# Shaping a minibinder against a tetratricopeptide repeat protein

An arginine projects from one helix of the target, offering a long hydrocarbon stem for packing and a positively charged tip for polar bonds. It belongs to a tetratricopeptide repeat protein from Bdelloidea, and the sequence shown may be one domain of that protein. The binder is a helical miniprotein of 78 residues.

Target: MEQYRHALAIELKAPYPNQQKIATRYMNMGDLLRQLGRFDEARKSVKTALKIELDILPPTHPDLAKTHGHLFDICHSMSDYPTALEHAKESFRIAQKSHAANHFRIATAHNNVAAALDKLERHKEALKEAEKAVEIGRHTYPLGHPEMRVLENSLNALRWKISQLVDNG

Starting binder: MTLDEAREEVARMTREERLEVVLAFLLDGPPDPGDFFSALFALAVAAARSLPDDEIDEAYEAFERDPERFYAEYRRRR

A model of the two together, with the target as the first chain:
């Protein structure tokens, strides 16, 4: 009871509703700029959102994992795969510790790690991560969920690519 | 809604309506990446691609200076 009351008091003392709204708007601008091909501006906008969130959210808050997911998307679009991998791993780390989003966001994080590793030519590591994503997704998503198809397509593409390397090698 | 469907819808809009769609997404749009292909996002992308970059930049700079004032002034134009 005492630990619950202490945690509740901390949560009630962290209301930056205007700041969270501002952070969301920076994230939306980042998404739009990325779709316009303005990647450097997109990255700056989402990094501004992250700075705001770090000032007002606990370090395990699921919004931090989401924002690192946006930075993954932008860096991946820029072909900055080492930086994309760092953000995918950070998103995964935070998602693992978040009680609110443990299952499906962990699956997405694994798939993002797989995508970055594949682009870095680390195909066997990418396959391992994609398999984890599908395994978690099957325990998390209902049958026929569109996100499950995305995960399975990613895994199948990696399996095909690796089979081509073995056959040629 | 596909981006092609969004382009057709945006083609019927005035310049002011296109800017309104972009601002609606930026200010009130869904924060979850899972809504990437939502109708509002698709319309905002199509509208932004049809507007000059300097209009998007000017709106963004005004937003950065004073987000609450910018939003209030934008709403009054409607």
């Amino acid at each position: 009871m005492e630990q619950y009351r202490h945690a509740l008091a901390i949560e009630l003392k962290a209301p930056y509703p205007n700041q969270q709204k501002i952070a969301t708007r920076y994230m939306n601008m980042g998404d739009l700029l990325r779709q316009l091909g303005r990647f450097d501006e997109a990255r700056k906008s989402v990094k501004t959102a992250l700075k705001i969130e770090l000032d007002i959210l606990p370090p395990t808050h699921p919004d931090l994992a989401k924002t690192h997911g946006h930075l993954f998307d932008i860096c991946h679009s820029m072909s900055d795969y080492p930086t994309a991998l760092e953000h995918a791993k950070e998103s995964f780390r935070i998602a693992q510790k978040s009680h609110a989003a443990n299952h499906f966001r962990i699956a997405t994080a694994h798939n993002n790690v797989a995508a970055a590793l594949d682009k870095l030519e680390r195909h066997k590591e990418a396959l391992k991560e994609a398999e984890k994503a599908v395994e978690i997704g099957r325990h998390t998503y209902p049958l026929g969920h569109p996100e499950m198809r995305v995960l399975e397509n990613s895994l199948n593409a990696l399996r095909w690519k690796i089979s081509q390397l073995v056959d040629n090698g | 809604m596909t981006l092609d469907e969004a382009r057709e819808e945006v083609a019927r809009m005035t310049r002011e309506e296109r800017l309104e769609v972009v601002l609606a997404f930026l200010l009130d749009g869904p924060p979850d990446p899972g809504d990437f292909f939502s109708a509002l996002f698709a319309l905002a992308v199509a509208a932004a691609r049809s507007l000059p970059d300097d209009e998007i930049d000017e709106a963004y700079e005004a937003f950065e200076r004073d987000p609450e004032r910018f939003y209030a002034e934008y709403r009054r134009r409607r």

All structures and outcomes here are computed, and none rests on a measured affinity.

The arginine is the target's Arg25. In the starting model, binder residues 25 to 27, on helix 2, lie against it and the nearby Asn28, Met29 and Leu32. Binder helix 3 covers the target around Gln35 and Leu36, while helix 4 runs from Arg38 back to Tyr26. Every change is made in the binder, and each candidate is compared with its parent, the best design up to that point.

## Y71E

Y71E gives a better predicted binder, which becomes the parent. Tyr71, on helix 5, has no lasting contact with the target, whereas Glu71 forms a salt bridge with the target's Arg25. Pairing opposite charges is the likely benefit, although the binder also settles into a different position. Its Glu68 gains a hydrogen bond to the target's Asn18, its Leu26 leaves the target's Leu32, and its Arg75 comes near the like charge of Arg25.

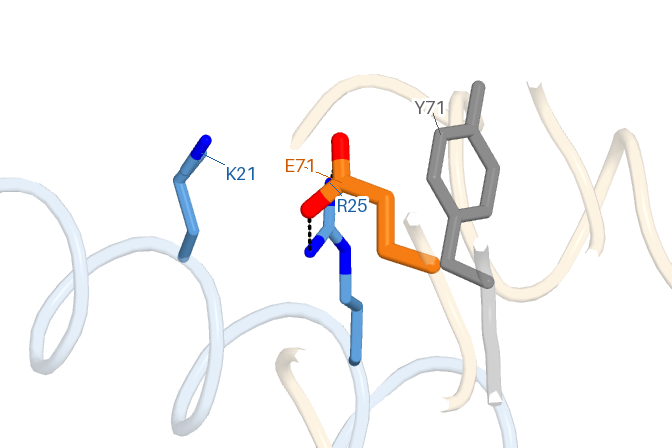
Y71E beside the target's Lys21 and Arg25, with the old side chain in gray, the new one in orange and target residues in blue. Dashes in these pictures mark polar contacts in a single prediction; a bond that most other predictions lack is treated as absent in the text.

## L26I

With L26I, the candidate is a comparable predicted binder, and the parent stays. Leu26, on helix 2, rests against the target's Arg25 and Met29 and makes a backbone hydrogen bond to Asn28. Isoleucine, which branches closer to the backbone, keeps the bond and the Met29 contact but not the Arg25 contact. Elsewhere, binder Phe63 reaches Met29, while binder Asp32 loses its salt bridge to the target's Arg105. These gains and losses may cancel.

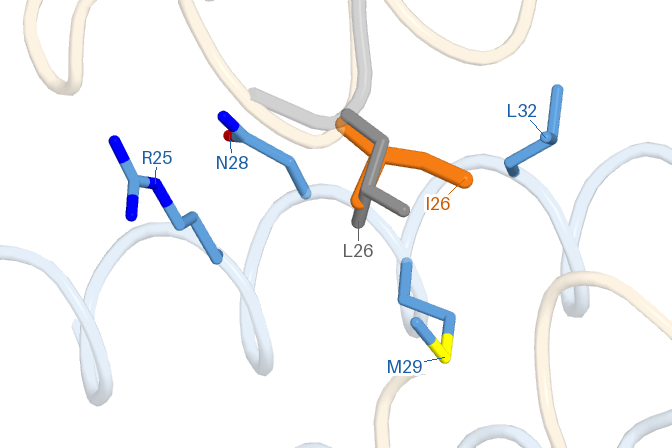
L26I with the target's Arg25, Asn28, Met29 and Leu32.

## E64I

E64I makes neither a better nor a poorer predicted binder and is not kept. Glu64, on helix 4, only grazes the target's Tyr26 and Lys44, and isoleucine grazes Tyr26 alone. Binder Phe63 gains contact with Met29, but the loop after helix 2 loses its hold on the target's Asn28 and Thr24. Making position 64 hydrophobic seems to achieve little when the side chain hardly meets the target.

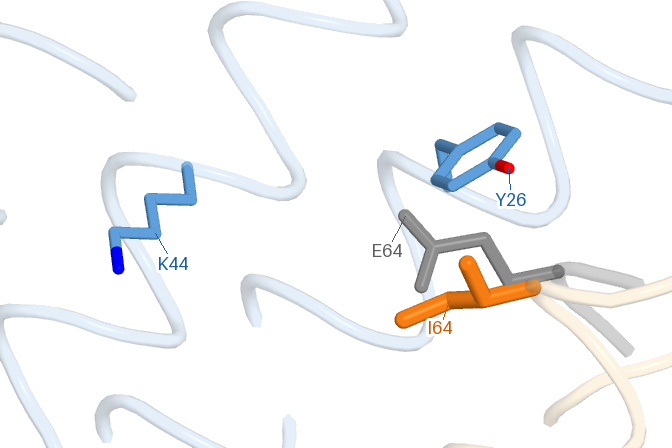
E64I near the target's Tyr26 and Lys44.

## P31L

The P31L candidate is an equivalent predicted binder, so the parent is unchanged. In the loop after helix 2, both proline and leucine lie against the target's Thr24 and make a backbone hydrogen bond to its Lys66. The loop apparently does not need the rigid proline ring to keep these contacts.

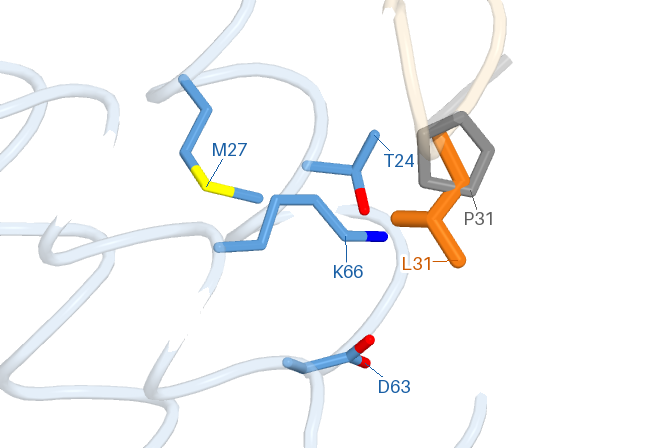
P31L with the target's Thr24, Met27, Asp63 and Lys66.

## D57Y

D57Y yields a poorer predicted binder and is discarded. Asp57, on helix 4, forms a salt bridge with the target's Arg38, though it also lies near the negative Glu41. Tyrosine only brushes these residues, and the hydrogen bonds from binder Leu26 to Asn28 and binder Glu68 to Asn18 disappear too. The salt bridge is probably worth more than relief from the neighbouring like charge.

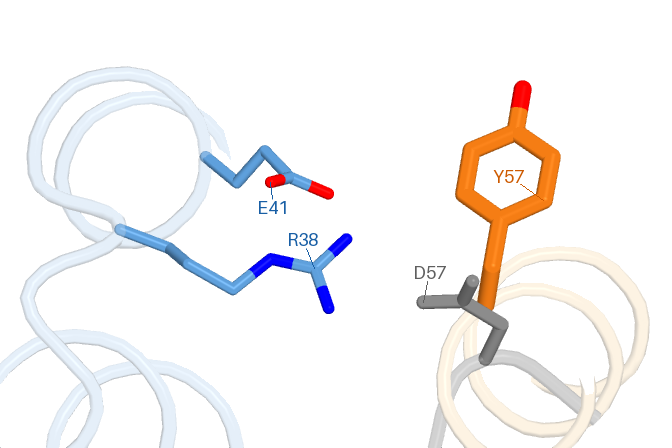
D57Y beside the target's Arg38 and Glu41.

## L26A/R49Y/Y60H/E68D

This candidate is a far poorer predicted binder, and the parent stands. In the parent, Leu26 and Tyr60 both touch the target's Met29, Arg49 bonds to the backbone of Gln35 and lies along Leu36, and Glu68 bonds to Asn18. The changes shrink both of these Met29 partners, replace a flexible hydrogen-bond donor with a ring and shorten an acid. No reliable placement of the binder emerges, so the new contacts cannot be described or the loss assigned to one change.

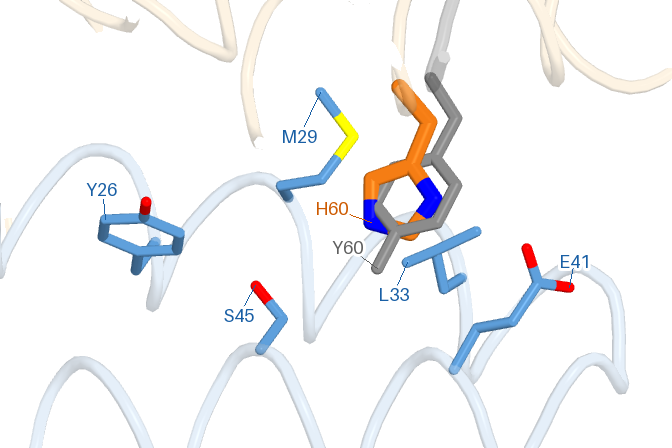
Y60H with the target's Tyr26, Met29, Leu33, Glu41 and Ser45.

## A48S

A48S leaves a similar predicted binder and is not carried forward. Ala48, on helix 3, sits against the target's Leu32 and Leu36. Serine keeps only the Leu36 contact, but binder Phe25 and Ala44 now touch Leu32. A small polar group seems tolerable by these leucines, perhaps because other residues take over the packing.

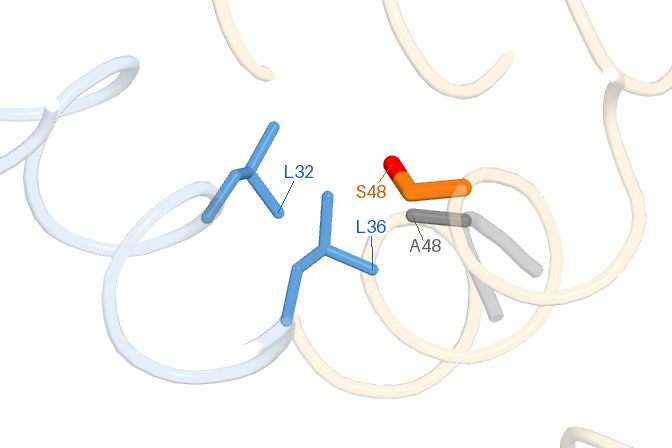
A48S against the target's Leu32 and Leu36.

## L26M

As a predicted binder, L26M is on a par with the parent, which is retained. Like isoleucine, methionine keeps the backbone bond to the target's Asn28 and the contact with Met29 while giving up Arg25, and binder Phe63 again reaches Met29. The position appears to accept differently shaped hydrophobic side chains of about this size.

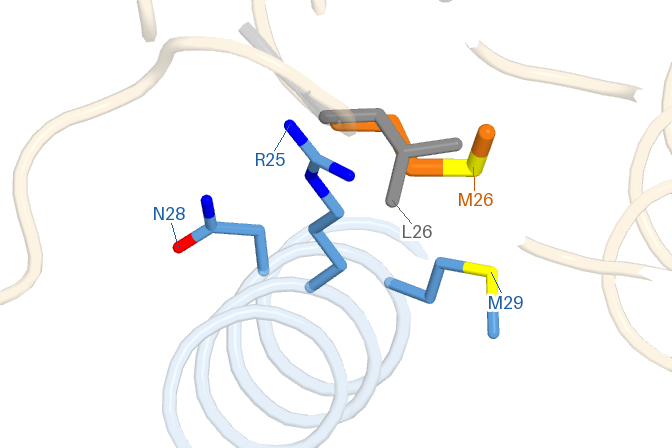
L26M with the target's Arg25, Asn28 and Met29.

## L26I/L27F/P31D/E64M

Together, these changes produce a better predicted binder, and it becomes the parent. Ile26 behaves as it did alone. Phe27 preserves the packing and backbone bond that Leu27 made with the target's Arg25, while binder Asp31 has only glancing contact with Thr24 and Lys66.

The clearest difference is on helix 4. Where Glu64 hardly reached the target, Met64 lies against Tyr26, Lys44 and Ser45. Binder Ile56, Tyr60 and Phe63 also gain contacts with the target's Arg38, Glu41 and Met29, respectively, although binder Pro67 leaves Ile22. A long, flexible methionine may fit where the shorter isoleucine did not, but no candidate isolates its contribution.

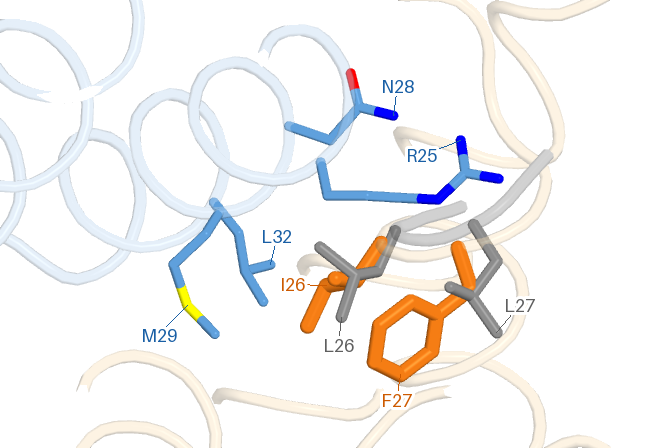
L26I and L27F with the target's Arg25, Asn28, Met29 and Leu32.

## I26L/F27M/D32E/E71Y

The result is a poorer predicted binder, which is set aside. Leu26 touches the target's Met29 and Leu32 but lacks the backbone bond to Asn28. Met27 keeps the contacts with Arg25, and Glu32 keeps the salt bridge to Arg105. Tyr71 leans on Arg25 without pairing with its charge, and the Glu68 bond to Asn18 and the Ile56 contact with Arg38 are lost. The missing salt bridge is a plausible cause, given the outcome of Y71E alone.

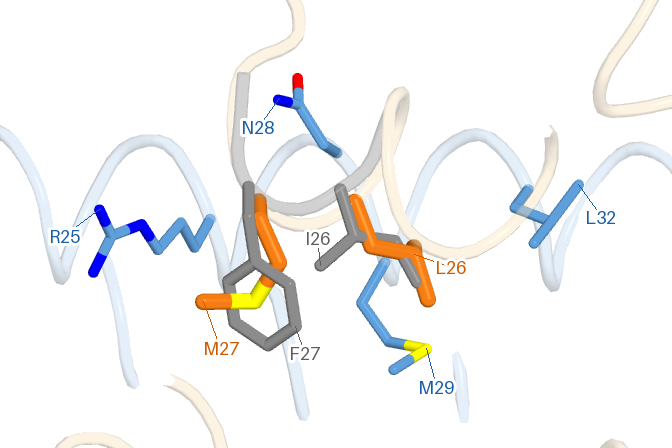
I26L and F27M by the target's Arg25, Asn28, Met29 and Leu32, with the old binder superimposed on the new pose.

## I26G/F63Y/M64Y/E71D

A far poorer predicted binder results, and none of the changes is kept. Gly26 has no side chain to offer the target's Met29. Tyr63 keeps Arg25 but loses Tyr26 and Met29, and Tyr64 touches only Tyr26. The binder moves, and although its Asp53 pairs with the target's Arg38, its Ile56 and Tyr60 shed contacts. Asp71 retains the negative charge yet fails to engage Arg25. Glutamate's extra length may matter, but the movement could also explain this.

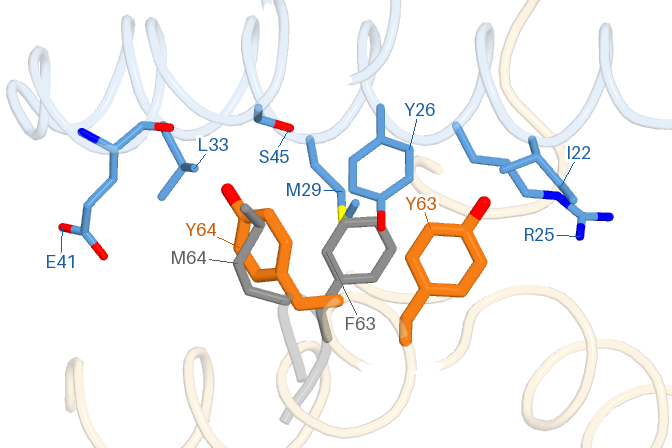
M64Y and F63Y with the target's Ile22, Arg25, Tyr26, Met29, Leu33, Glu41 and Ser45.

## F25L/F41D/Y60R/M64Q

These changes make a far poorer predicted binder, leaving the parent in place. Leu25 keeps the backbone bond to the target's Asn28 but packs with Leu32 instead. On helix 3, Phe41 covered the target's Asp31 and Gln35, whereas Asp41 makes no lasting contact, possibly because it is both smaller and repelled by Asp31. Arg60 trades contact with Leu33 for Met29 and forms a salt bridge with the target's Glu41, but approaches the positive Arg38. Gln64 retains only Tyr26. The new salt bridge seems unable to offset the combined losses.

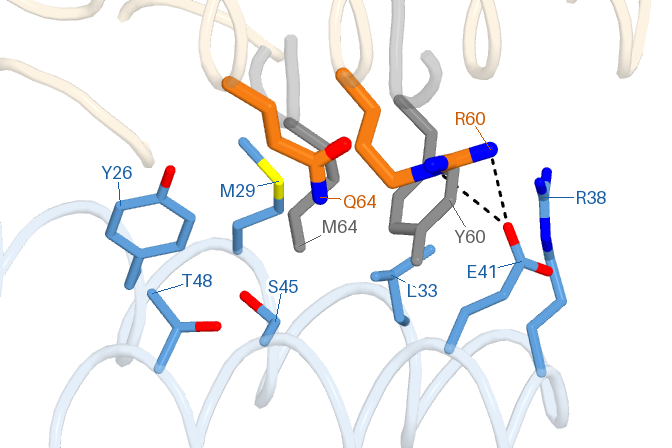
Y60R and M64Q with the target's Tyr26, Met29, Leu33, Arg38, Glu41, Ser45 and Thr48.

## I26L/F27M/M64E/E71Y

This combination is a poorer predicted binder and is dropped. Leu26 touches the target's Asn28, Met29 and Leu32, with its backbone bond moving to Arg25, and Met27 keeps the contacts of Phe27. Glu64, however, loses the target's Lys44 and Ser45, and Tyr71 lies against Tyr16 instead of bridging to Arg25. Binder Ile56, Tyr60 and Phe63 each lose packing as well. Since helix 2 remains well engaged, helices 4 and 5 are the likelier source of the decline.

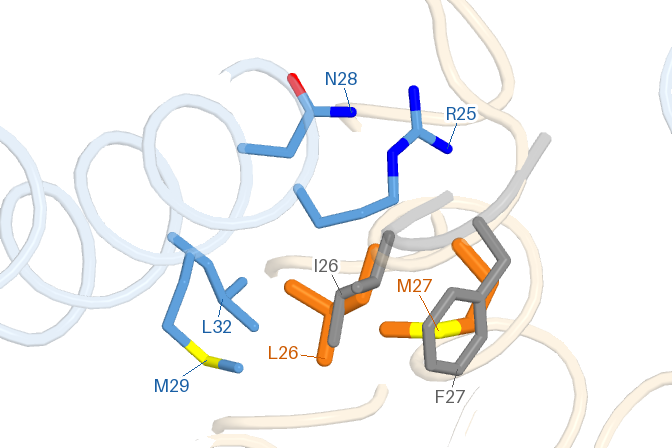
I26L and F27M by the target's Arg25, Asn28, Met29 and Leu32, with the old binder overlaid on the new pose.

## G29F/D32S/F41G/D57E

The candidate is a poorer predicted binder than the parent, which remains. In the loop, Phe29 gains packing and a backbone bond with the target's Asn28, which Gly29 only skimmed. Against this, Ser32 cannot keep the salt bridge to Arg105, Gly41 abandons the target's Asp31 and Gln35, and Glu57 loses the salt bridge to Arg38 despite its unchanged charge. Binder Asp31 also nears the target's negative Asp63. These losses may mask any benefit from Phe29.

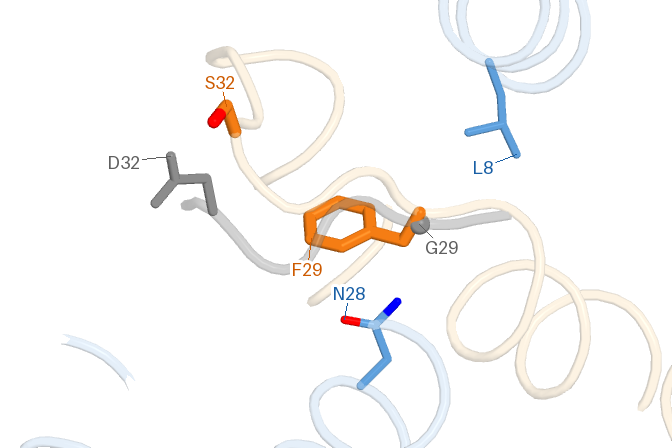
G29F and D32S with the target's Leu8 and Asn28, the old binder being superimposed on the new pose.

## F27D/F41L/V45A/E71L

Here the changes give a far poorer predicted binder, and the parent is kept. Asp27 forms a salt bridge with the target's Arg25 in place of the packing and backbone bond of Phe27, while Leu71 loses touch with the target. The smaller Leu41 and Ala45 still meet Gln35, with Leu41 exchanging the target's Asp31 for Leu32. The binder repositions, and its Glu68 parts from Asn18. A salt bridge to Arg25 is evidently not sufficient, though no single change can be blamed.

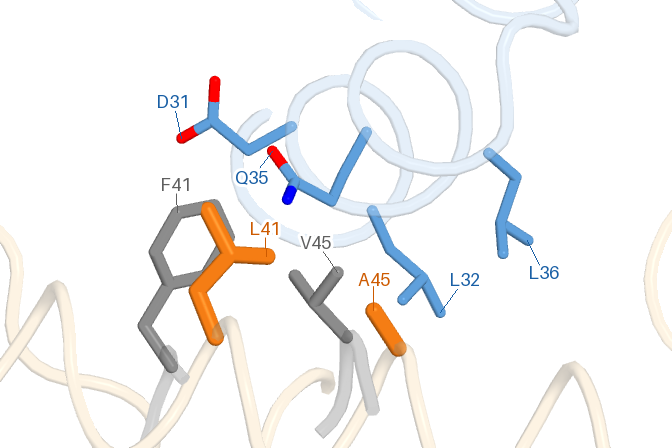
F41L and V45A with the target's Asp31, Leu32, Gln35 and Leu36.

## The design carrying L26I/L27F/P31D/E64M/Y71E

The best design overall is a far better predicted binder than the starting one, and its interface is modelled with confidence.

Its sequence: MTLDEAREEVARMTREERLEVVLAFIFDGPDDPGDFFSALFALAVAAARSLPDDEIDEAYEAFMRDPERFEAEYRRRR

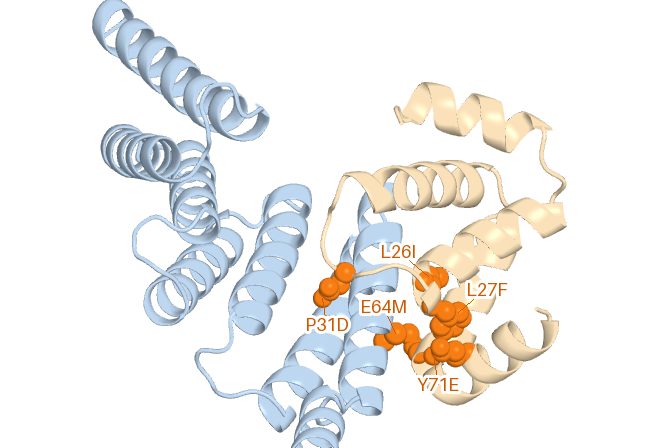
The whole complex, with the target in pale blue, the binder in pale orange and side chains that differ from the start as orange spheres.

## What this target wants

The predictions favor acids placed to reach the target's arginines. The firmest evidence, from single changes, supports binder Glu71 opposite Arg25 and Asp57 opposite Arg38. Binder Asp32 also pairs with Arg105, and glutamate keeps that bridge.

They also favor a medium-sized hydrophobic residue at binder position 26, against the target's Met29, and a bulky nonpolar one at 27, along Arg25, with the backbone of positions 25 to 27 bonding to Asn28 and Arg25. On less direct evidence, binder Phe41 suits the target's Asp31 and Gln35, Tyr60 suits Leu33 and Glu41, and Phe63 and Met64 suit the surface around Tyr26. Binder Arg49 and Glu68 add hydrogen bonds to Gln35 and Asn18. Positions 31 and 48 appear more forgiving.

The modelled outcomes argue against tyrosine at 57 or 71. They also suggest avoiding very small residues at 26, the loss of the ring at 41 and a change in acid length at 57 or 71, although these appear only alongside other changes. In these models, a new salt bridge does not rescue a candidate that gives up established contacts.